# Mutating a nanobody against RepC

The starting design is a nanobody that lays its CDR3 loop across a helical surface of the replication initiation protein RepC from Erythrobacter donghaensis.

Target sequence: MTRKEAHLLFTSGREFIPATDDHQDWIIAACDIGKKLNINPRLMAKGFETLGIEQMLWGLHIVQWRVTEGMIDKNAGAYFNGMLRKAQTNELDLDRTIWGIRTEMGLRN

Starting nanobody: QVQLQESGGGLVQAGGSLRLSCAASERTSSFYAMGWFRQGPGKEREFAAAINWSDGSTYYADSVKGRFTISRDNDKNTVYLQMNSLKPDDTAVYYCAALVLDSPALVYAPAYYDYWGQGTQVTVSS

Here is the predicted structure of the unmutated complex.
């Protein structure tokens, strides 16, 4: 997932797409999403430790998108924690999740 | 109750230097990091520099690398920001902040810092 691809996909979250590929900007963008969604700070810390910077950013963009689409009405933190549990068991596949979102939106990349 | 007090701000010509200080009112043994954020006119607060309180590891925004140096004095519960080669774009209110939660990634993000100073104005004239 590139920043340009994310800009096409996460239309409701464009304000959280970092302006550069600098990892500091990616961390800040991820944290801005986490704050908007009221994700617990300890869970945010666990997320960075578990996923690394890149998957953390795109994972949080997925959560933000699902909240905006009305698929999660409460507890974005619980959804995100479920994502982390899958990552810890090597069952998380963000590329597959993103492909599913593209299909829902009628996008072909 | 932890209070952070900044000092050393002011007016300086471009190319000049300033040294900011931030003293904590109480023991800082619970802090993971202390750092500096800045907010320019009409801009959001942004990360400038931070230092890990226990091991002295330093963190810098790309915009200040090579020009700013953060340091600490654990005995005085104080951090310093030496700002060299100042540019008009460095004009901002500089805020000292302390992060309790042990997370290297959260060092860059103001949203999760626990304690904040009142800010000190730095103005760089052309």
């Amino acid at each position: 997932m590139t920043r340009k691809e994310a800009h096409l996909l996460f239309t409701s979250g464009r304000e959280f797409i970092p302006a550069t590929d600098d990892h500091q900007d990616w961390i800040i963008a991820a944290c801005d999403i986490g704050k908007k969604l009221n994700i617990n700070p300890r869970l945010m810390a666990k997320g960075f430790e578990t996923l690394g910077i890149e998957q953390m950013l795109w994972g949080l963009h997925i959560v933000q998108w699902r909240v905006t689409e009305g698929m999660i009405d409460k507890n974005a933190g619980a959804y995100f924690n479920g994502m982390l549990r899958k990552a810890q068991t090597n069952e998380l596949d963000l590329d597959r999740t993103i492909w599913g979102i593209r299909t829902e939106m009628g996008l072909r990349n | 109750q932890v209070q952070l007090q900044e000092s050393g701000g002011g007016l300086v010509q471009a190319g000049g230097s300033l040294r900011l200080s931030c003293a904590a009112s109480e023991r800082t043994s619970s802090f993971y990091a202390m750092g500096w954020f800045r907010q320019g006119p009409g801009k959001e607060r942004e990360f400038a520099a931070a230092i890990n309180w226990s091991d002295g590891s330093t963190y810098y925004a790309d915009s200040v690398k090579g020009r700013f140096t953060i340091s600490r004095d654990n005995d005085k519960n104080t951090v310093y920001l030496q700002m060299n080669s100042l540019k008009p774009d460095d004009t901002a209110v500089y805020y000292c902040a302390a992060l309790v939660l042990d997370s290297p990634a959260l060092v860059y993000a103001p949203a999760y810092y626990d304690y904040w100073g009142q800010g000190t104005q730095v103005t760089v004239s052309s």

The structures are computed, and every effect on binding comes from a calculated assessment of the interface rather than an experiment. Numbering runs sequentially along each chain, with no antibody scheme.

In CDR3, L101 rests against target P41 and R42, and S103 against target A45. A105 meets target I27 and F48, with L106 also on F48, while Y108 covers target Q24, I27 and I28. A109 and A111 touch target C31 and K35, respectively. Y112 lies against target C31, P41 and M44 and hydrogen-bonds to the K35 backbone. In the framework, the Y60 backbone hydrogen-bonds to target Q24, and D62 sits near the similarly charged target D22.

## Y108S

The predicted effect of Y108S is strongly negative. The tyrosine spans target Q24, I27 and I28, whereas the serine mutant cannot be placed reliably. Serine keeps a hydroxyl but probably lacks the reach to cover those isoleucines.

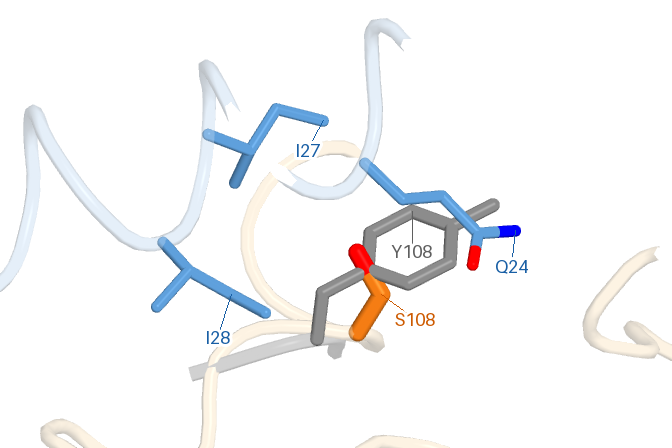
Y108S beside target Q24, I27 and I28, with the old side chain gray, the new one orange and target residues blue. Throughout, dashed lines are the polar contacts of just the one model drawn; the text goes by what most predictions agree on, which may be fewer bonds.

## S103V, L106V, Y108T and A111W

Together, S103V, L106V, Y108T and A111W give a much poorer predicted binder. They alter the partners of target A45, F48, the Q24 to I28 stretch and K35, and no dependable docking emerges. Losing the Y108 ring could be enough, but the mutations are not separated here.

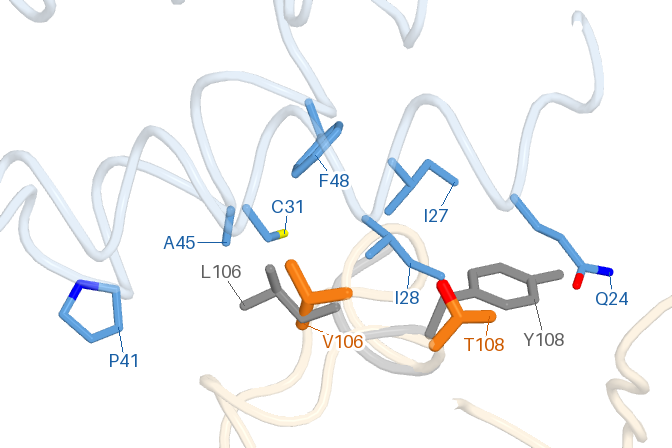
L106V and Y108T, overlaid on the earlier pose, near target Q24, I27, I28 and F48.

## L106G

By the model, L106G is far less likely to bind. Leucine supplies a hydrophobic partner for target F48, and with glycine the binding mode becomes uncertain. Both the missing side chain and a more flexible loop may contribute.

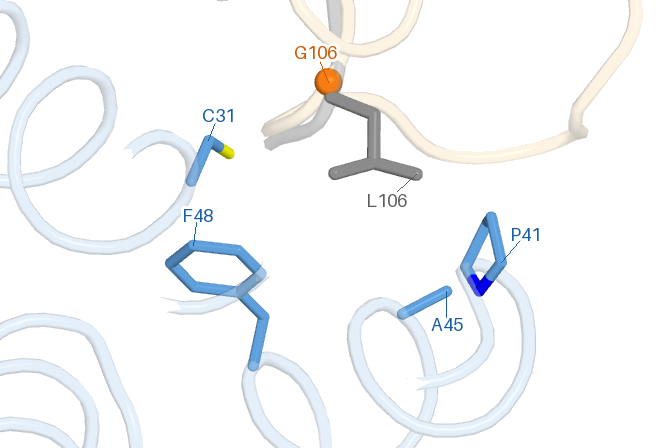
L106G with target C31, P41, A45 and F48.

## Y112N

Y112N has a large negative predicted effect. The tyrosine covers target C31, P41 and M44 while reaching the K35 backbone. The mutant has no well-defined position, plausibly because a short, polar amide is a poor substitute on this nonpolar patch.

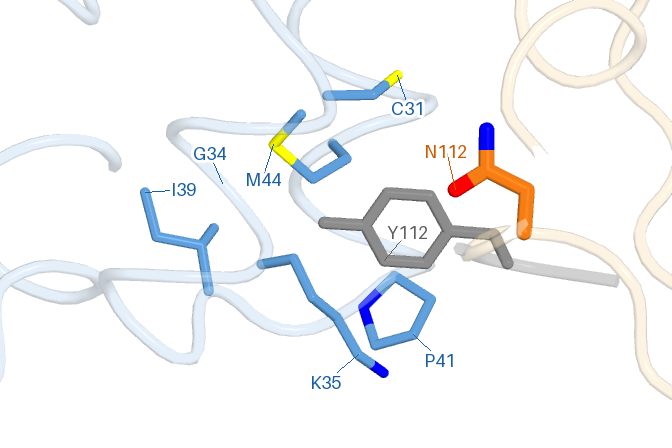
Y112N, overlaid on the earlier pose, near target C31, K35, P41 and M44.

## L101E, A105I, L106Y and Y108F

The mutant carrying L101E, A105I, L106Y and Y108F is a poorer predicted binder, so the starting design remains the current lead. E101 keeps target P41 but loses R42, I105 retains target I27 and F48, and F108 holds only target Q24. Y106 leaves target F48 for C31, P41 and A45, hydrogen-bonding to the backbones of the latter two.

The binder's Y60 and Y112 hydrogen bonds also disappear, as does its S103 contact. The new interactions apparently do not repay these losses.

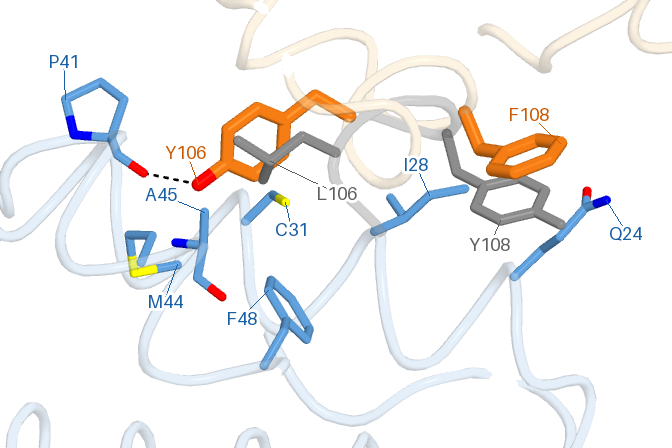
L106Y and Y108F among target Q24, I28, C31, P41, A45 and F48.

## W53L, D102E, A111N and Y112H

Combining W53L, D102E, A111N and Y112H gives a better predicted binder, which becomes the current lead. Where A111 touched target K35, N111 hydrogen-bonds to the target C31 backbone. H112 keeps a ring against target C31 and P41, though it gives up M44 and the bond to K35 in this model. Binder L106 additionally reaches target A45.

Binder positions 53 and 102 make no persistent contact before or after. The new polar bond is an attractive explanation, but credit belongs to the whole set.

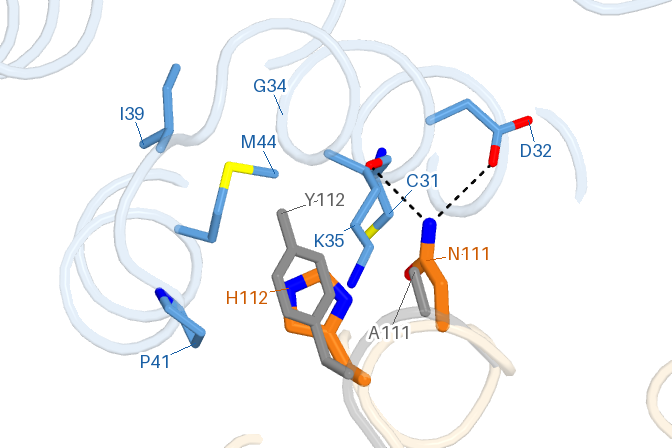
Y112H and A111N near target C31, D32, K35, P41 and M44.

## Y32K

The predicted effect of Y32K in CDR1 is positive, and it is carried forward. Neither tyrosine nor lysine consistently touches RepC, so contacts do not explain the gain.

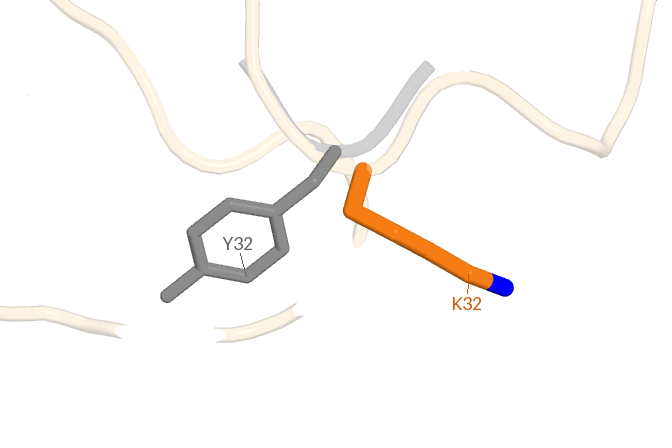
Y32K, with no target residue near enough to draw.

## S103M

S103M makes a far poorer predicted binder. Serine only grazes target A45 in the current lead, yet methionine leaves the docking unresolved. This part of the loop may have little room for a long side chain.

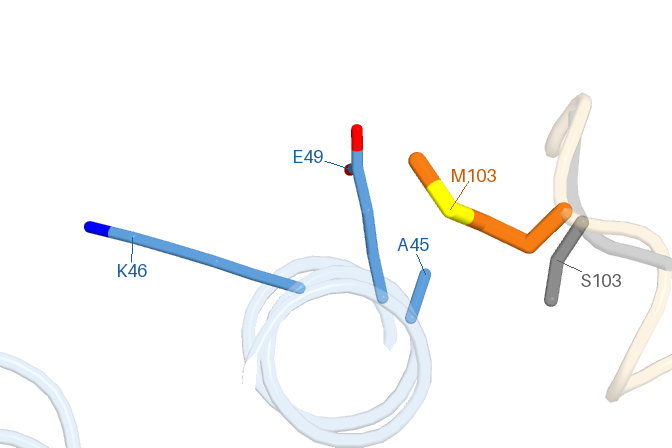
S103M, overlaid on the earlier pose, beside target A45, K46 and E49.

## L101S

With L101S, the model finds binding much less likely. Leucine lies against target P41 and R42, and no convincing complex forms without it. Serine is probably too small and polar to cover the proline ring and the neighbouring arginine.

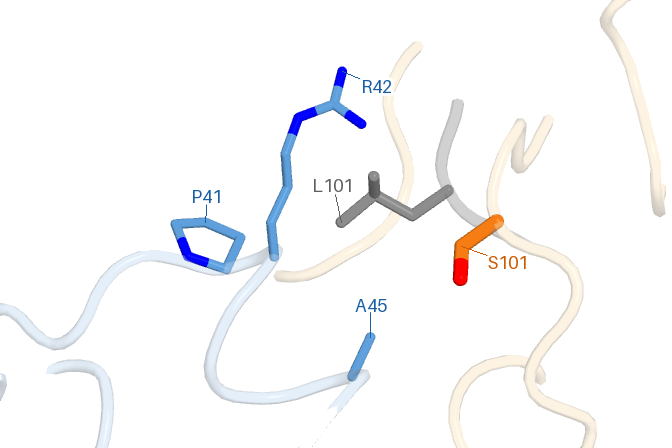
L101S beside target P41, R42 and A45.

## A109L

A109L is sharply negative in its predicted effect. Alanine sits against target C31, but the mutant docks differently, with leucine meeting target A45, F48 and E49. That relocation suggests the original site is too tight for leucine.

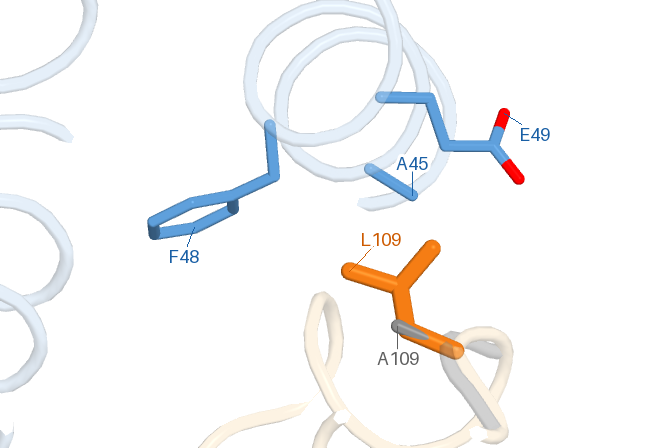
A109L near target A45, F48 and E49, with the old binder overlaid on the new pose.

## L101I, L106A, Y108F and H112Y

The combination of L101I, L106A, Y108F and H112Y is much less likely to bind, by the model. In the current lead, these positions span the site from target Q24 to F48, with H112 now touching target C31, K35, P41 and M44. The mutant has no trustworthy placement. Shortening L106 is a reasonable suspect given L106G, although the other mutations may share the cost.

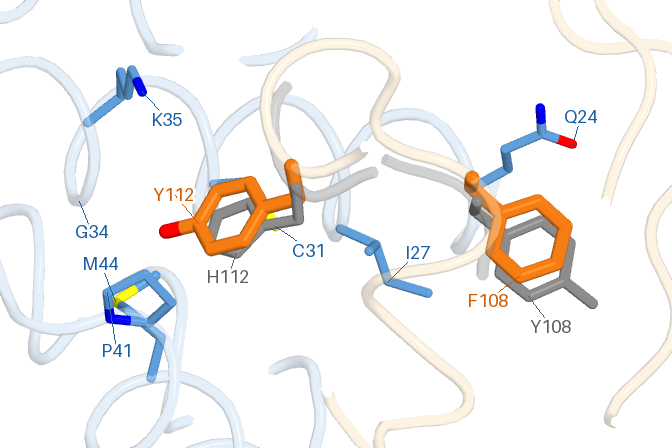
H112Y and Y108F with target Q24, I27, C31, K35, P41 and M44.

## Y108R

A much poorer predicted binder results from Y108R. Tyrosine contacts target Q24 and I27 in the current lead, while the arginine mutant finds no settled orientation. Taken with Y108S, this suggests that neither length nor a hydroxyl alone replaces the aromatic side chain.

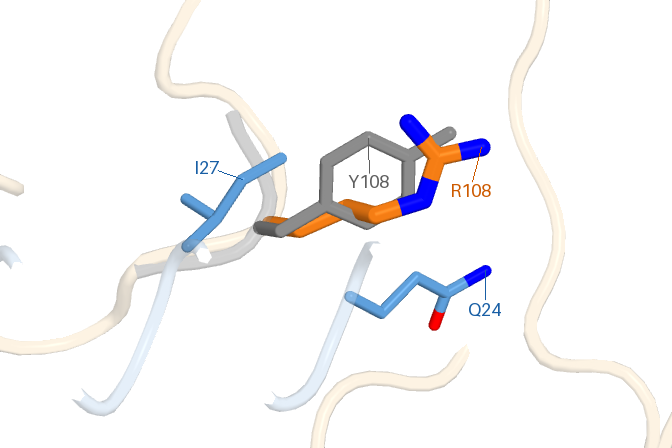
Y108R, overlaid on the earlier pose, beside target Q24 and I27.

## S103I, A105G, L106M and N111Y

For S103I, A105G, L106M and N111Y together, the predicted effect is strongly negative. The first three alter the surface facing target I27, A45 and F48. The fourth removes an asparagine that now hydrogen-bonds with target C31, D32 and K35. With no reliable complex to inspect, the loss cannot be assigned to one mutation.

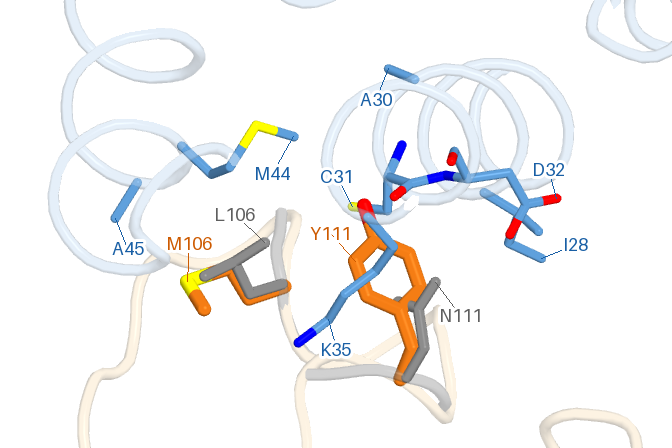
N111Y and L106M, overlaid on the earlier pose, near target C31, D32, K35, M44 and A45.

## L101F

L101F leaves the nanobody far less likely to bind in the model. Phenylalanine preserves leucine's contacts with target P41 and R42 and adds A45, so lost contacts are not the explanation. Since serine also fares badly, the position may need leucine's particular size and shape.

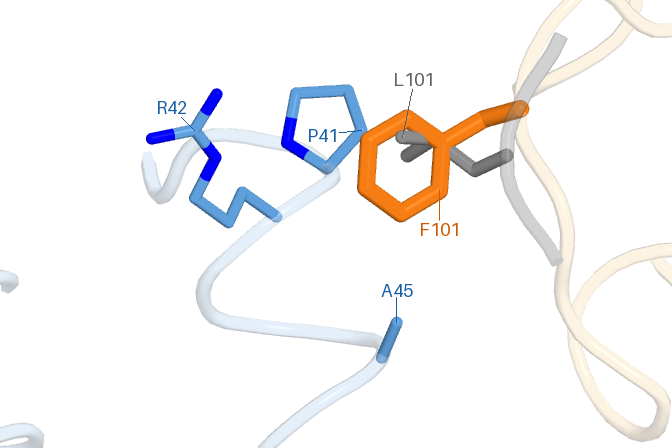
L101F beside target P41, R42 and A45.

## D55R

D55R in CDR2 yields a better predicted binder and joins the current lead. Neither side chain has a stable partner on RepC. Like Y32K, it makes the nanobody more positive, so longer-range electrostatics may contribute, but the contacts offer no explanation.

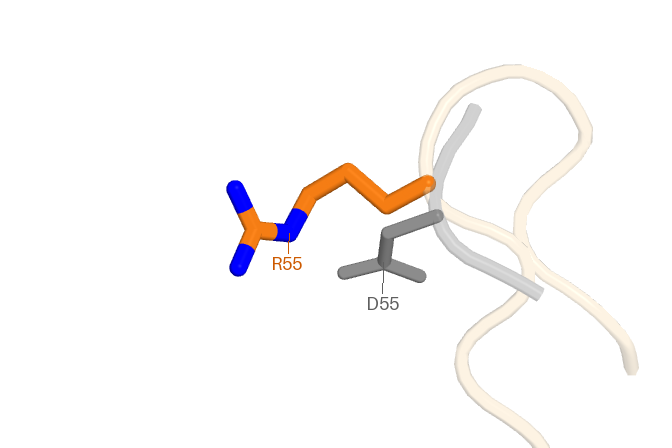
D55R, with no target residue within drawing distance.

## E102Y

The model assigns E102Y a large negative effect. Glutamate only brushes target A45, and tyrosine makes no lasting contact. Elsewhere, binder L106 loses target A45 and F48, and binder H112 loses target K35, suggesting an indirect disturbance of how CDR3 sits.

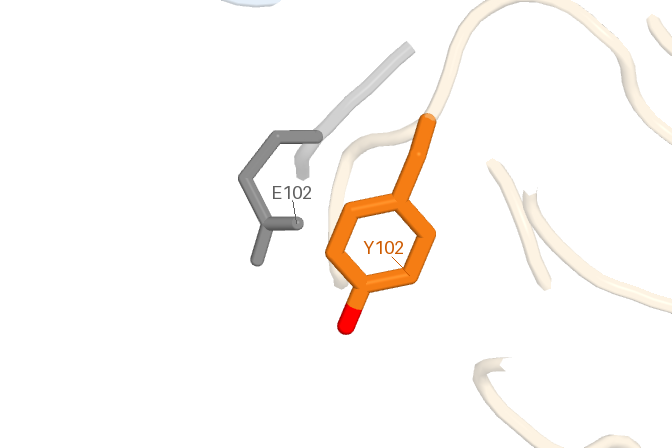
E102Y, with no target residue close enough to show.

## N111Y

On its own, N111Y gives a far poorer predicted binder. Both residues touch target C31 and K35 and hydrogen-bond to D32. Tyrosine adds bonds to the target C31 and D32 backbones, but its own backbone no longer bonds to K35, and binder H112 loses target K35 and M44. The larger ring may gain its contacts at its neighbour's expense.

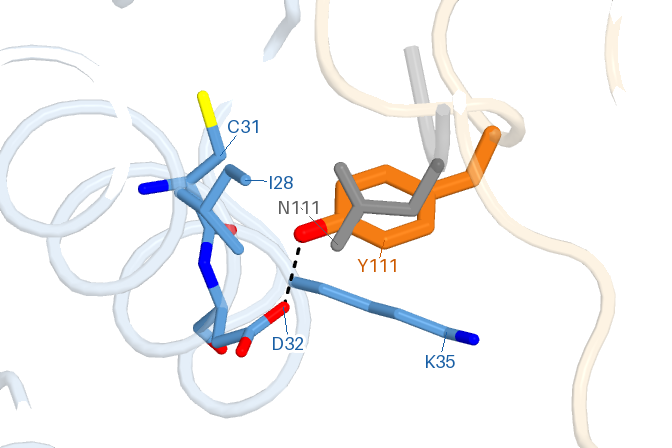
N111Y among target I28, C31, D32 and K35.

## A105L

Binding is predicted to be much less likely with A105L. Leucine retains alanine's partners, target I27 and F48, and reaches target I53, while binder N111 gains a bond to the target C31 backbone. These additions do not explain the decline, though crowding is possible.

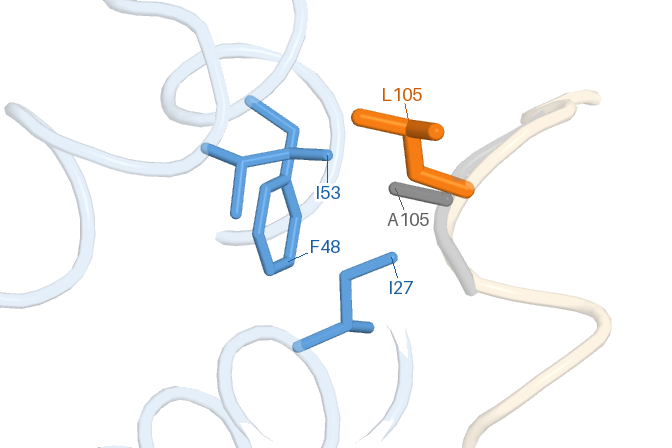
A105L beside target I27, F48 and I53.

## The resulting design and what RepC favors

The best design carries Y32K, W53L, D55R, D102E, A111N and Y112H. It is a far better predicted binder than the start, with a confidently modelled interface.

Final nanobody: QVQLQESGGGLVQAGGSLRLSCAASERTSSFKAMGWFRQGPGKEREFAAAINLSRGSTYYADSVKGRFTISRDNDKNTVYLQMNSLKPDDTAVYYCAALVLESPALVYAPNHYDYWGQGTQVTVSS

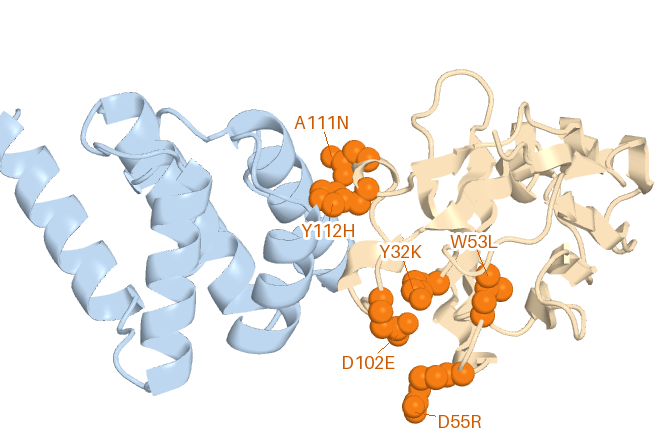
The final complex, with RepC pale blue, the nanobody pale orange and side chains that differ from the start as orange spheres.

The predictions favor a CDR3 closely fitted to RepC's helices. Its larger contacts come from L101 on target P41 and R42, L106 on target A45 and F48, and Y108 on target Q24 and I27. Between them, small residues are preferred: S103 by target A45, A105 by target I27 and F48, and A109 against target C31.

Further along the loop, the models favor a compact hydrogen-bonding residue, N111, beside target D32 and K35, and a ring, H112, over target C31, P41 and M44. Away from the interface, they prefer basic residues at binder positions 32 and 55, for reasons the contacts leave open.

They argue against stripping down the larger contact residues, enlarging the small ones, or putting aromatic rings at binder positions 101, 102 or 111. On this surface, extra contacts from a bulkier side chain can accompany a much poorer predicted binder.